Side-chain replacements in a minibinder for a YbhB/YbcL family protein

The target, a YbhB/YbcL family Raf kinase inhibitor-like protein: MEISSPSFKEGENIPTKHTCDGENISPALEIGALPEGVLSLALIADDPDAPAGTWTHWLMWDIPPLNGIPEGAAPGILGRNDFNQTNYGGPCPPLGTHRYFFRMYALNCTLNLPEGSTKDELLEAMRNHVLASGELMGVYSR

The starting binder, 69 residues long: GPPFPPPGDEPLTEEEREEARRNLIKYIRKILEKIEEGRRKKTAPKINIYDVYNVIQLSQYLIQQAAKQ

The site consists mostly of target loops, including P51 and A52, the stretch from C92 to L95, and a patch around C20, N24 and F83. Target W55 and R142 also border the binder, which brings an N-terminal loop and two helices to this surface. All structures and binding outcomes here are computed predictions; none is measured.

Each variant is made from the best design so far, and its replacements carry forward only if predicted binding improves. Replaced residues always belong to the binder.

What follows from I49R, Q60L and Y61L in the second helix? Y61 rests on target P51, while I49 and Q60 have no lasting partner.

Prediction: The set is predicted to strengthen binding and is kept. R49 reaches target Q85, L60 meets target A52, and L61 stays on target P51. Broader packing may explain the gain, though no single replacement can be credited.

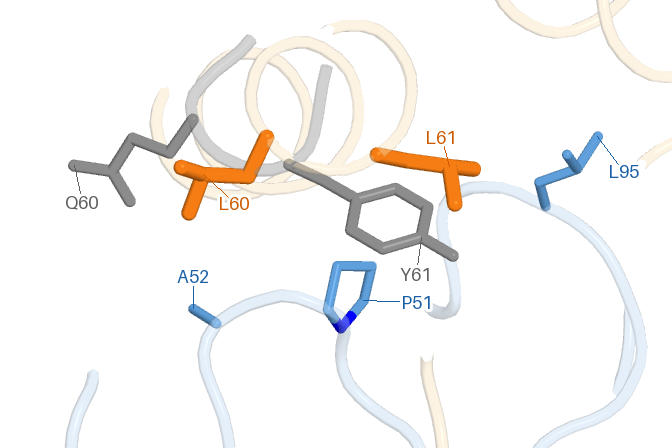
Y61L and Q60L, with old side chains in gray, new ones in orange, and target P51, A52 and L95 in blue. In every panel, a dashed line is a polar contact in that particular model; a bond that most other predictions lack is treated as absent in the text.

How do P2L and F4L fare in the loop? P2 has no regular contact, and F4 lies against target R99 and V139.

Prediction: Computed binding is essentially unchanged. L2 remains free and L4 meets target T97 instead, suggesting that the aromatic ring is dispensable.

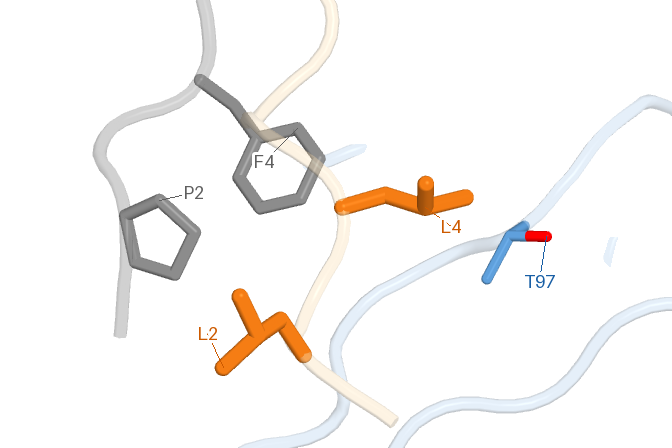
F4L and P2L with target T97, the old binder overlaid on the new pose.

What do A20G and Y50W do? A20, in the first helix, grazes target L95. Y50, in the second, sits among target C20, N24, F83 and C92, hydrogen bonding to N24 and the target G90 backbone.

Prediction: They are predicted to weaken binding greatly, and the binder cannot be placed reliably. Tryptophan may be too bulky for this patch, and glycine may loosen the helix; the two effects cannot be separated.

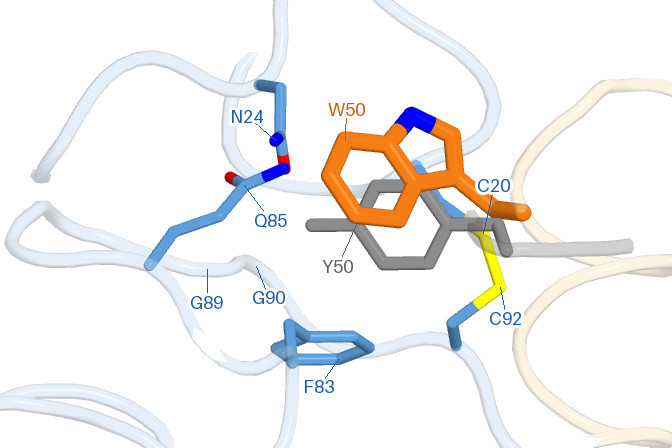
Y50W among target C20, N24, F83, G90 and C92.

What is the effect of Y53D? This second-helix tyrosine lies against target W55, F83 and C92.

Prediction: This replacement alone is predicted to weaken binding sharply, leaving no dependable bound arrangement. A short, charged aspartate probably cannot cover these nonpolar residues and is costly to remove from water.

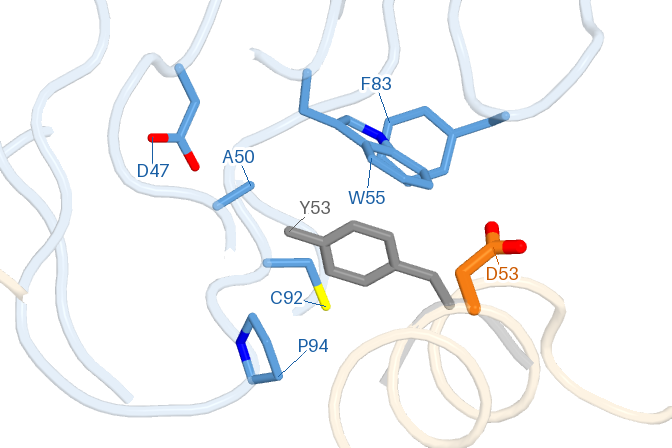
Y53D with target D47, W55, F83, C92 and P94.

What happens with R49P, where the arginine leans on target Q85?

Prediction: Modelled binding holds about level. P49 still meets Q85. Binder Y53 gains a hydrogen bond to the target C92 backbone, while some contacts with target P94 and L95 lapse. Proline is probably tolerated because it sits near the start of the helix, where its missing backbone NH costs little.

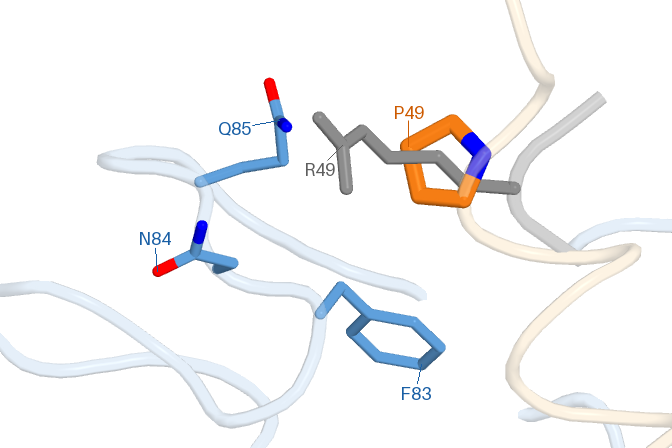
R49P beside target F83, N84 and Q85.

How does the binder respond to P7N and A20L? Loop residue P7 has no persistent contact, and A20 only brushes target L95.

Prediction: The pair is predicted to weaken binding. Neither new residue finds a steady partner, and binder N23 loses its hydrogen bond to the target P94 backbone. A small disturbance of the first helix is one possible cause.

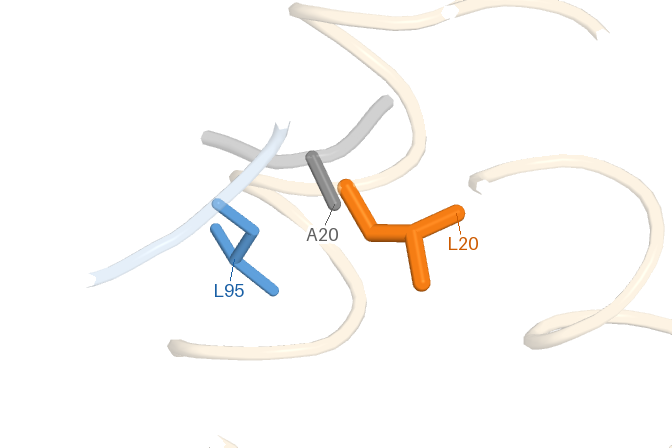
A20L near target L95.

What does Y50F change? It removes the hydroxyl from the tyrosine that sits against target C20, F83 and C92 and hydrogen bonds to target N24 and G90.

Prediction: Y50F is predicted to strengthen binding and carries forward. Both hydrogen bonds go, but the ring keeps its packing and adds target G89. The hydroxyl's bonds may not have repaid the cost of taking it out of water.

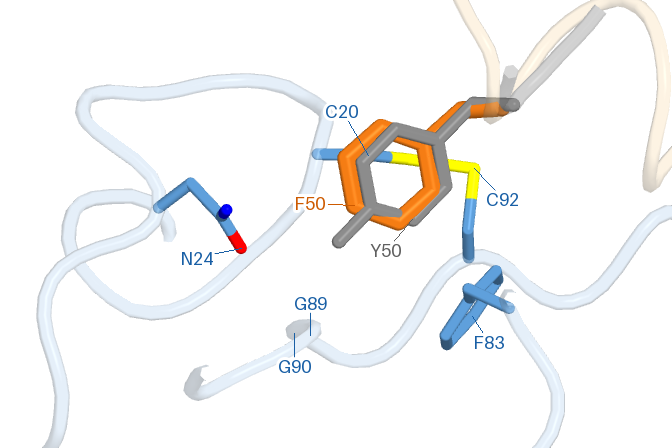
Y50F among target C20, N24, F83, G89, G90 and C92.

What comes of F4L, P7Y, L58V and Q64Y? In the loop, F4 touches target R99 and V139, and P7 now touches target D49. In the second helix, L58 rests on target P94 and Q64 hydrogen bonds to the target P51 backbone.

Prediction: Binding is expected to stay about the same. L4, Y7 and Y64 lack steady partners and V58 just reaches P94. Binder Y27 gains packing and a hydrogen bond with target P94, which may compensate.

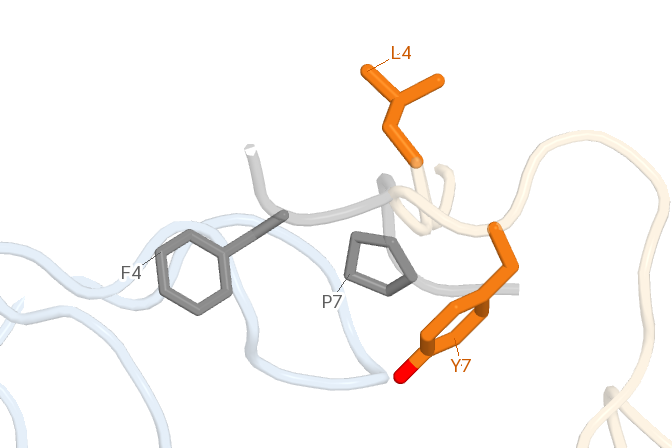
F4L and P7Y, with the old binder overlaid on the new pose.

How do L12A, A20F, F50N and L61V fare together? Loop residue L12 and helical A20 skim target L95, F50 fills the patch around target F83 and C92, and L61 covers target P51.

Prediction: Binding is predicted to weaken severely, with no trustworthy placement of the binder. Exchanging the packed ring at position 50 for a small polar amide is a plausible cause, though the other replacements may contribute.

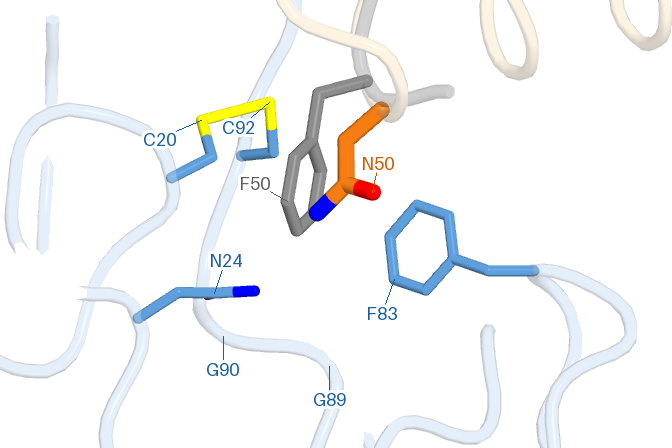
F50N among target C20, N24, F83 and C92.

What about E16D, E19P and Y27H in the first helix? E16 grazes target L95, E19 lies against it, and Y27 hydrogen bonds to target R142.

Prediction: These are predicted to weaken binding. D16 and P19 only brush L95, H27 scarcely reaches R142, and binder Q64 loses its bond to target P51. Proline within the helix and the shorter reach of histidine could both matter.

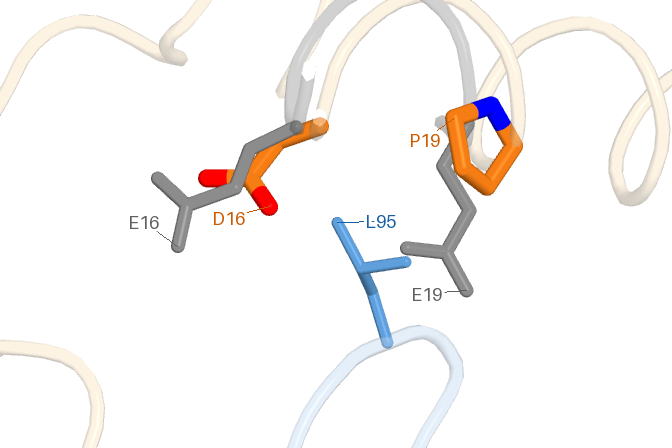
E19P and E16D near target L95.

What results from P5A with R49P? Loop residue P5 lightly touches target D49, and binder R49 rests on target Q85.

Prediction: No appreciable change in binding is predicted. A5 has no lasting contact and P49 keeps Q85. Added packing on target G90, P94 and A52 may balance the loss of binder N23's hydrogen bond.

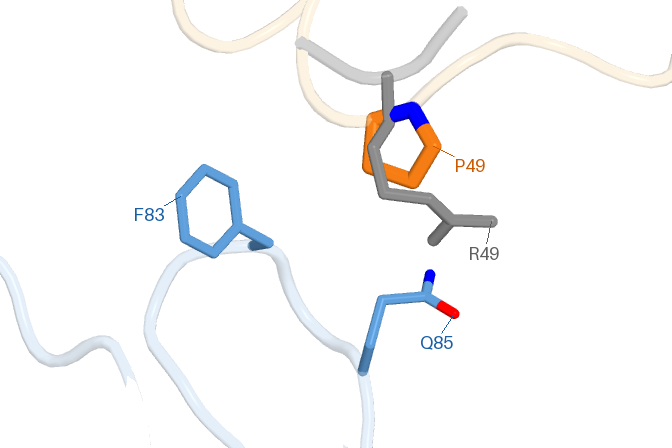
R49P beside target F83 and Q85.

What do E10Q, P11K, R49P and L60T bring? Loop residues E10 and P11 have no regular partners, R49 meets target Q85, and L60 meets target A52.

Prediction: The combination is predicted to strengthen binding, and all four are kept. Q10 and K11 stay free, P49 retains Q85, and T60 spans target P51 and A52. Binder F50 adds target G90, although some contacts with target P94 and L95 fade. R49P was neutral earlier, so threonine's fit or the loop's altered charge may matter, but the contacts do not settle it.

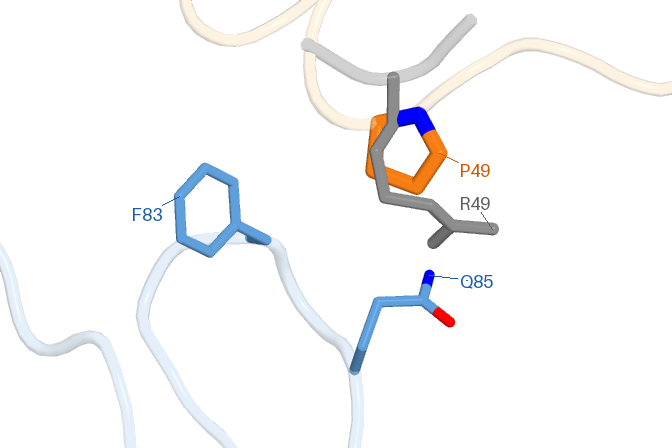
R49P with target F83 and Q85.

What follows from P7N, P49Q, Y53V and Q64L? P7 is currently free, P49 touches target Q85, Y53 lies on target W55, F83 and C92, and Q64 bonds to the target P51 backbone.

Prediction: The variant is predicted to weaken binding greatly, and the binder shifts. V53 keeps W55 and F83 but loses C92, Q49 grazes Q85, and L64 has no steady partner. N7 gains contacts with target P48 and P51. As with Y53D, losing the large ring is a likely cause, though here it is not isolated.

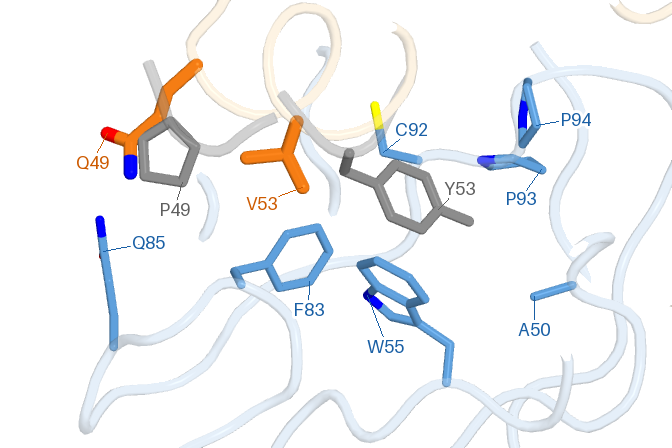
Y53V and P49Q with target W55, F83, Q85 and C92.

How do F4L, Y27W, P49S and T60M fare? F4 touches target R99, Y27 bonds to target R142, P49 meets target Q85, and T60 covers target P51 and A52.

Prediction: Together they are predicted to weaken binding. L4 touches target T97 and R99, and M60 keeps both partners. W27 loses the hydrogen bond and S49 only skims target F83 and Q85, making these two the likelier causes.

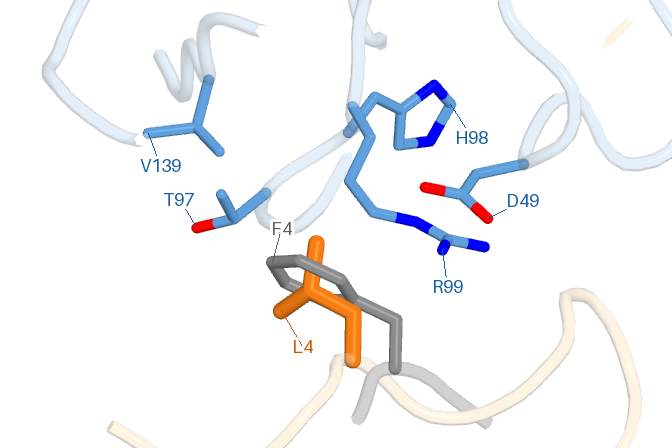
F4L near target T97, H98, R99 and V139.

What happens when F4P accompanies P49I, T60Q and L61Y, which restore starting residues? F4 rests on target R99, P49 on target Q85, T60 on target P51 and A52, and L61 on target P51 and L95.

Prediction: Binding is predicted to weaken by a large margin, with the binder displaced. I49 keeps Q85, but P4 and Q60 make only glancing contacts and Y61 holds P51 alone. Binder F50 and Y53 lose target G90 and C92, respectively. Bulky tyrosine at position 61 may help unseat the helix, although no variant tests it alone.

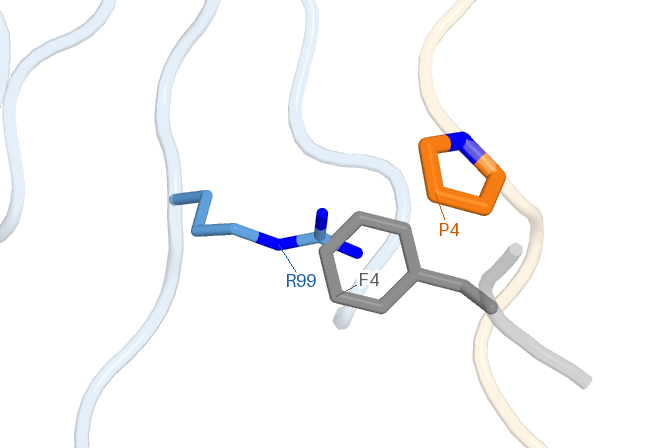
F4P near target R99, the old binder overlaid on the new pose.

What is the effect of N23K and N54L? N23, in the first helix, now lacks a steady contact, and N54, in the second, only brushes target C92, P94 and R142.

Prediction: The pair is predicted to strengthen binding and is kept. K23 hydrogen bonds to the P94 backbone, and L54 settles against C92 and P94. Binder E19 regains target L95, and binder Y53 bonds to the C92 backbone. Leucine plausibly suits this nonpolar surface and lysine supplies reach, but their shares are unknown.

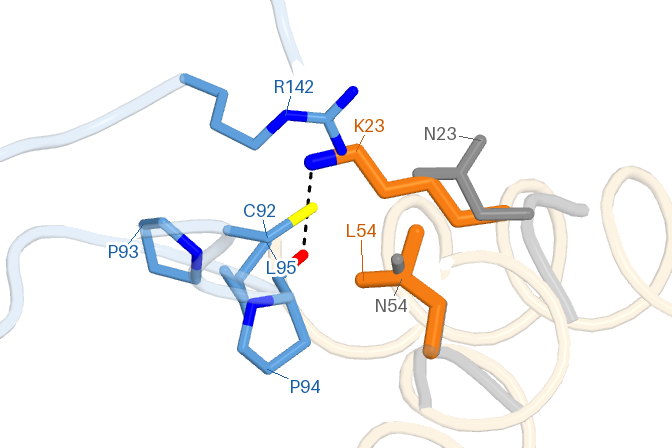
N54L and N23K with target C92, P94, L95 and R142.

What does I56V do in the second helix, where the isoleucine lightly touches target A52 and W55?

Prediction: Computed binding hardly moves, so I56 stays. V56 brushes only A52, suggesting a peripheral position.

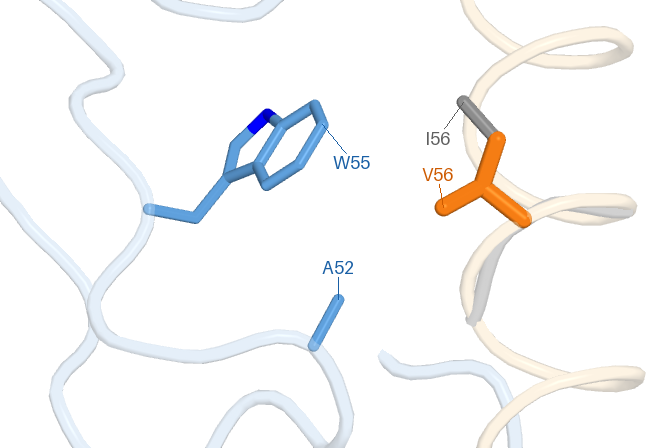
I56V near target A52 and W55.

The best design overall: GPPFPPPGDQKLTEEEREEARRKLIKYIRKILEKIEEGRRKKTAPKINPFDVYLVIQLSTLLIQQAAKQ

It carries E10Q, P11K, N23K, I49P, Y50F, N54L, Q60T and Y61L. Its interface is modelled with confidence, and it is predicted to bind far more strongly than the starting design.

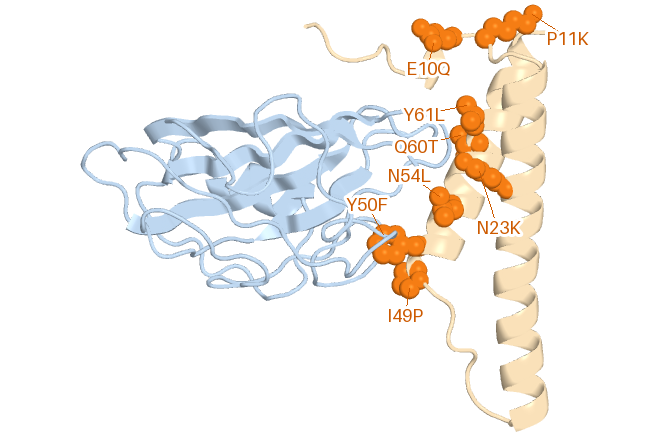
The final complex, with the target in pale blue, the binder in pale orange, and side chains that differ from the start as orange spheres.

The predictions favor a binder whose second helix presents two aromatic rings: phenylalanine at position 50 for the patch around target C20, F83 and C92, and tyrosine at 53 beside target W55. Single replacements support both. Grouped replacements point to leucine at 54 against target C92 and P94, and to threonine at 60 and leucine at 61 over target P51. From the first helix, they favor side chains able to hydrogen bond across the gap: lysine at 23 to the target P94 backbone and tyrosine at 27 to target R142.

The N-terminal loop appears fairly tolerant, and proline is acceptable at position 49. The predictions argue against small or charged residues at 53 and, less certainly, against tryptophan or asparagine at 50, tyrosine at 61, and proline or glycine within the first helix.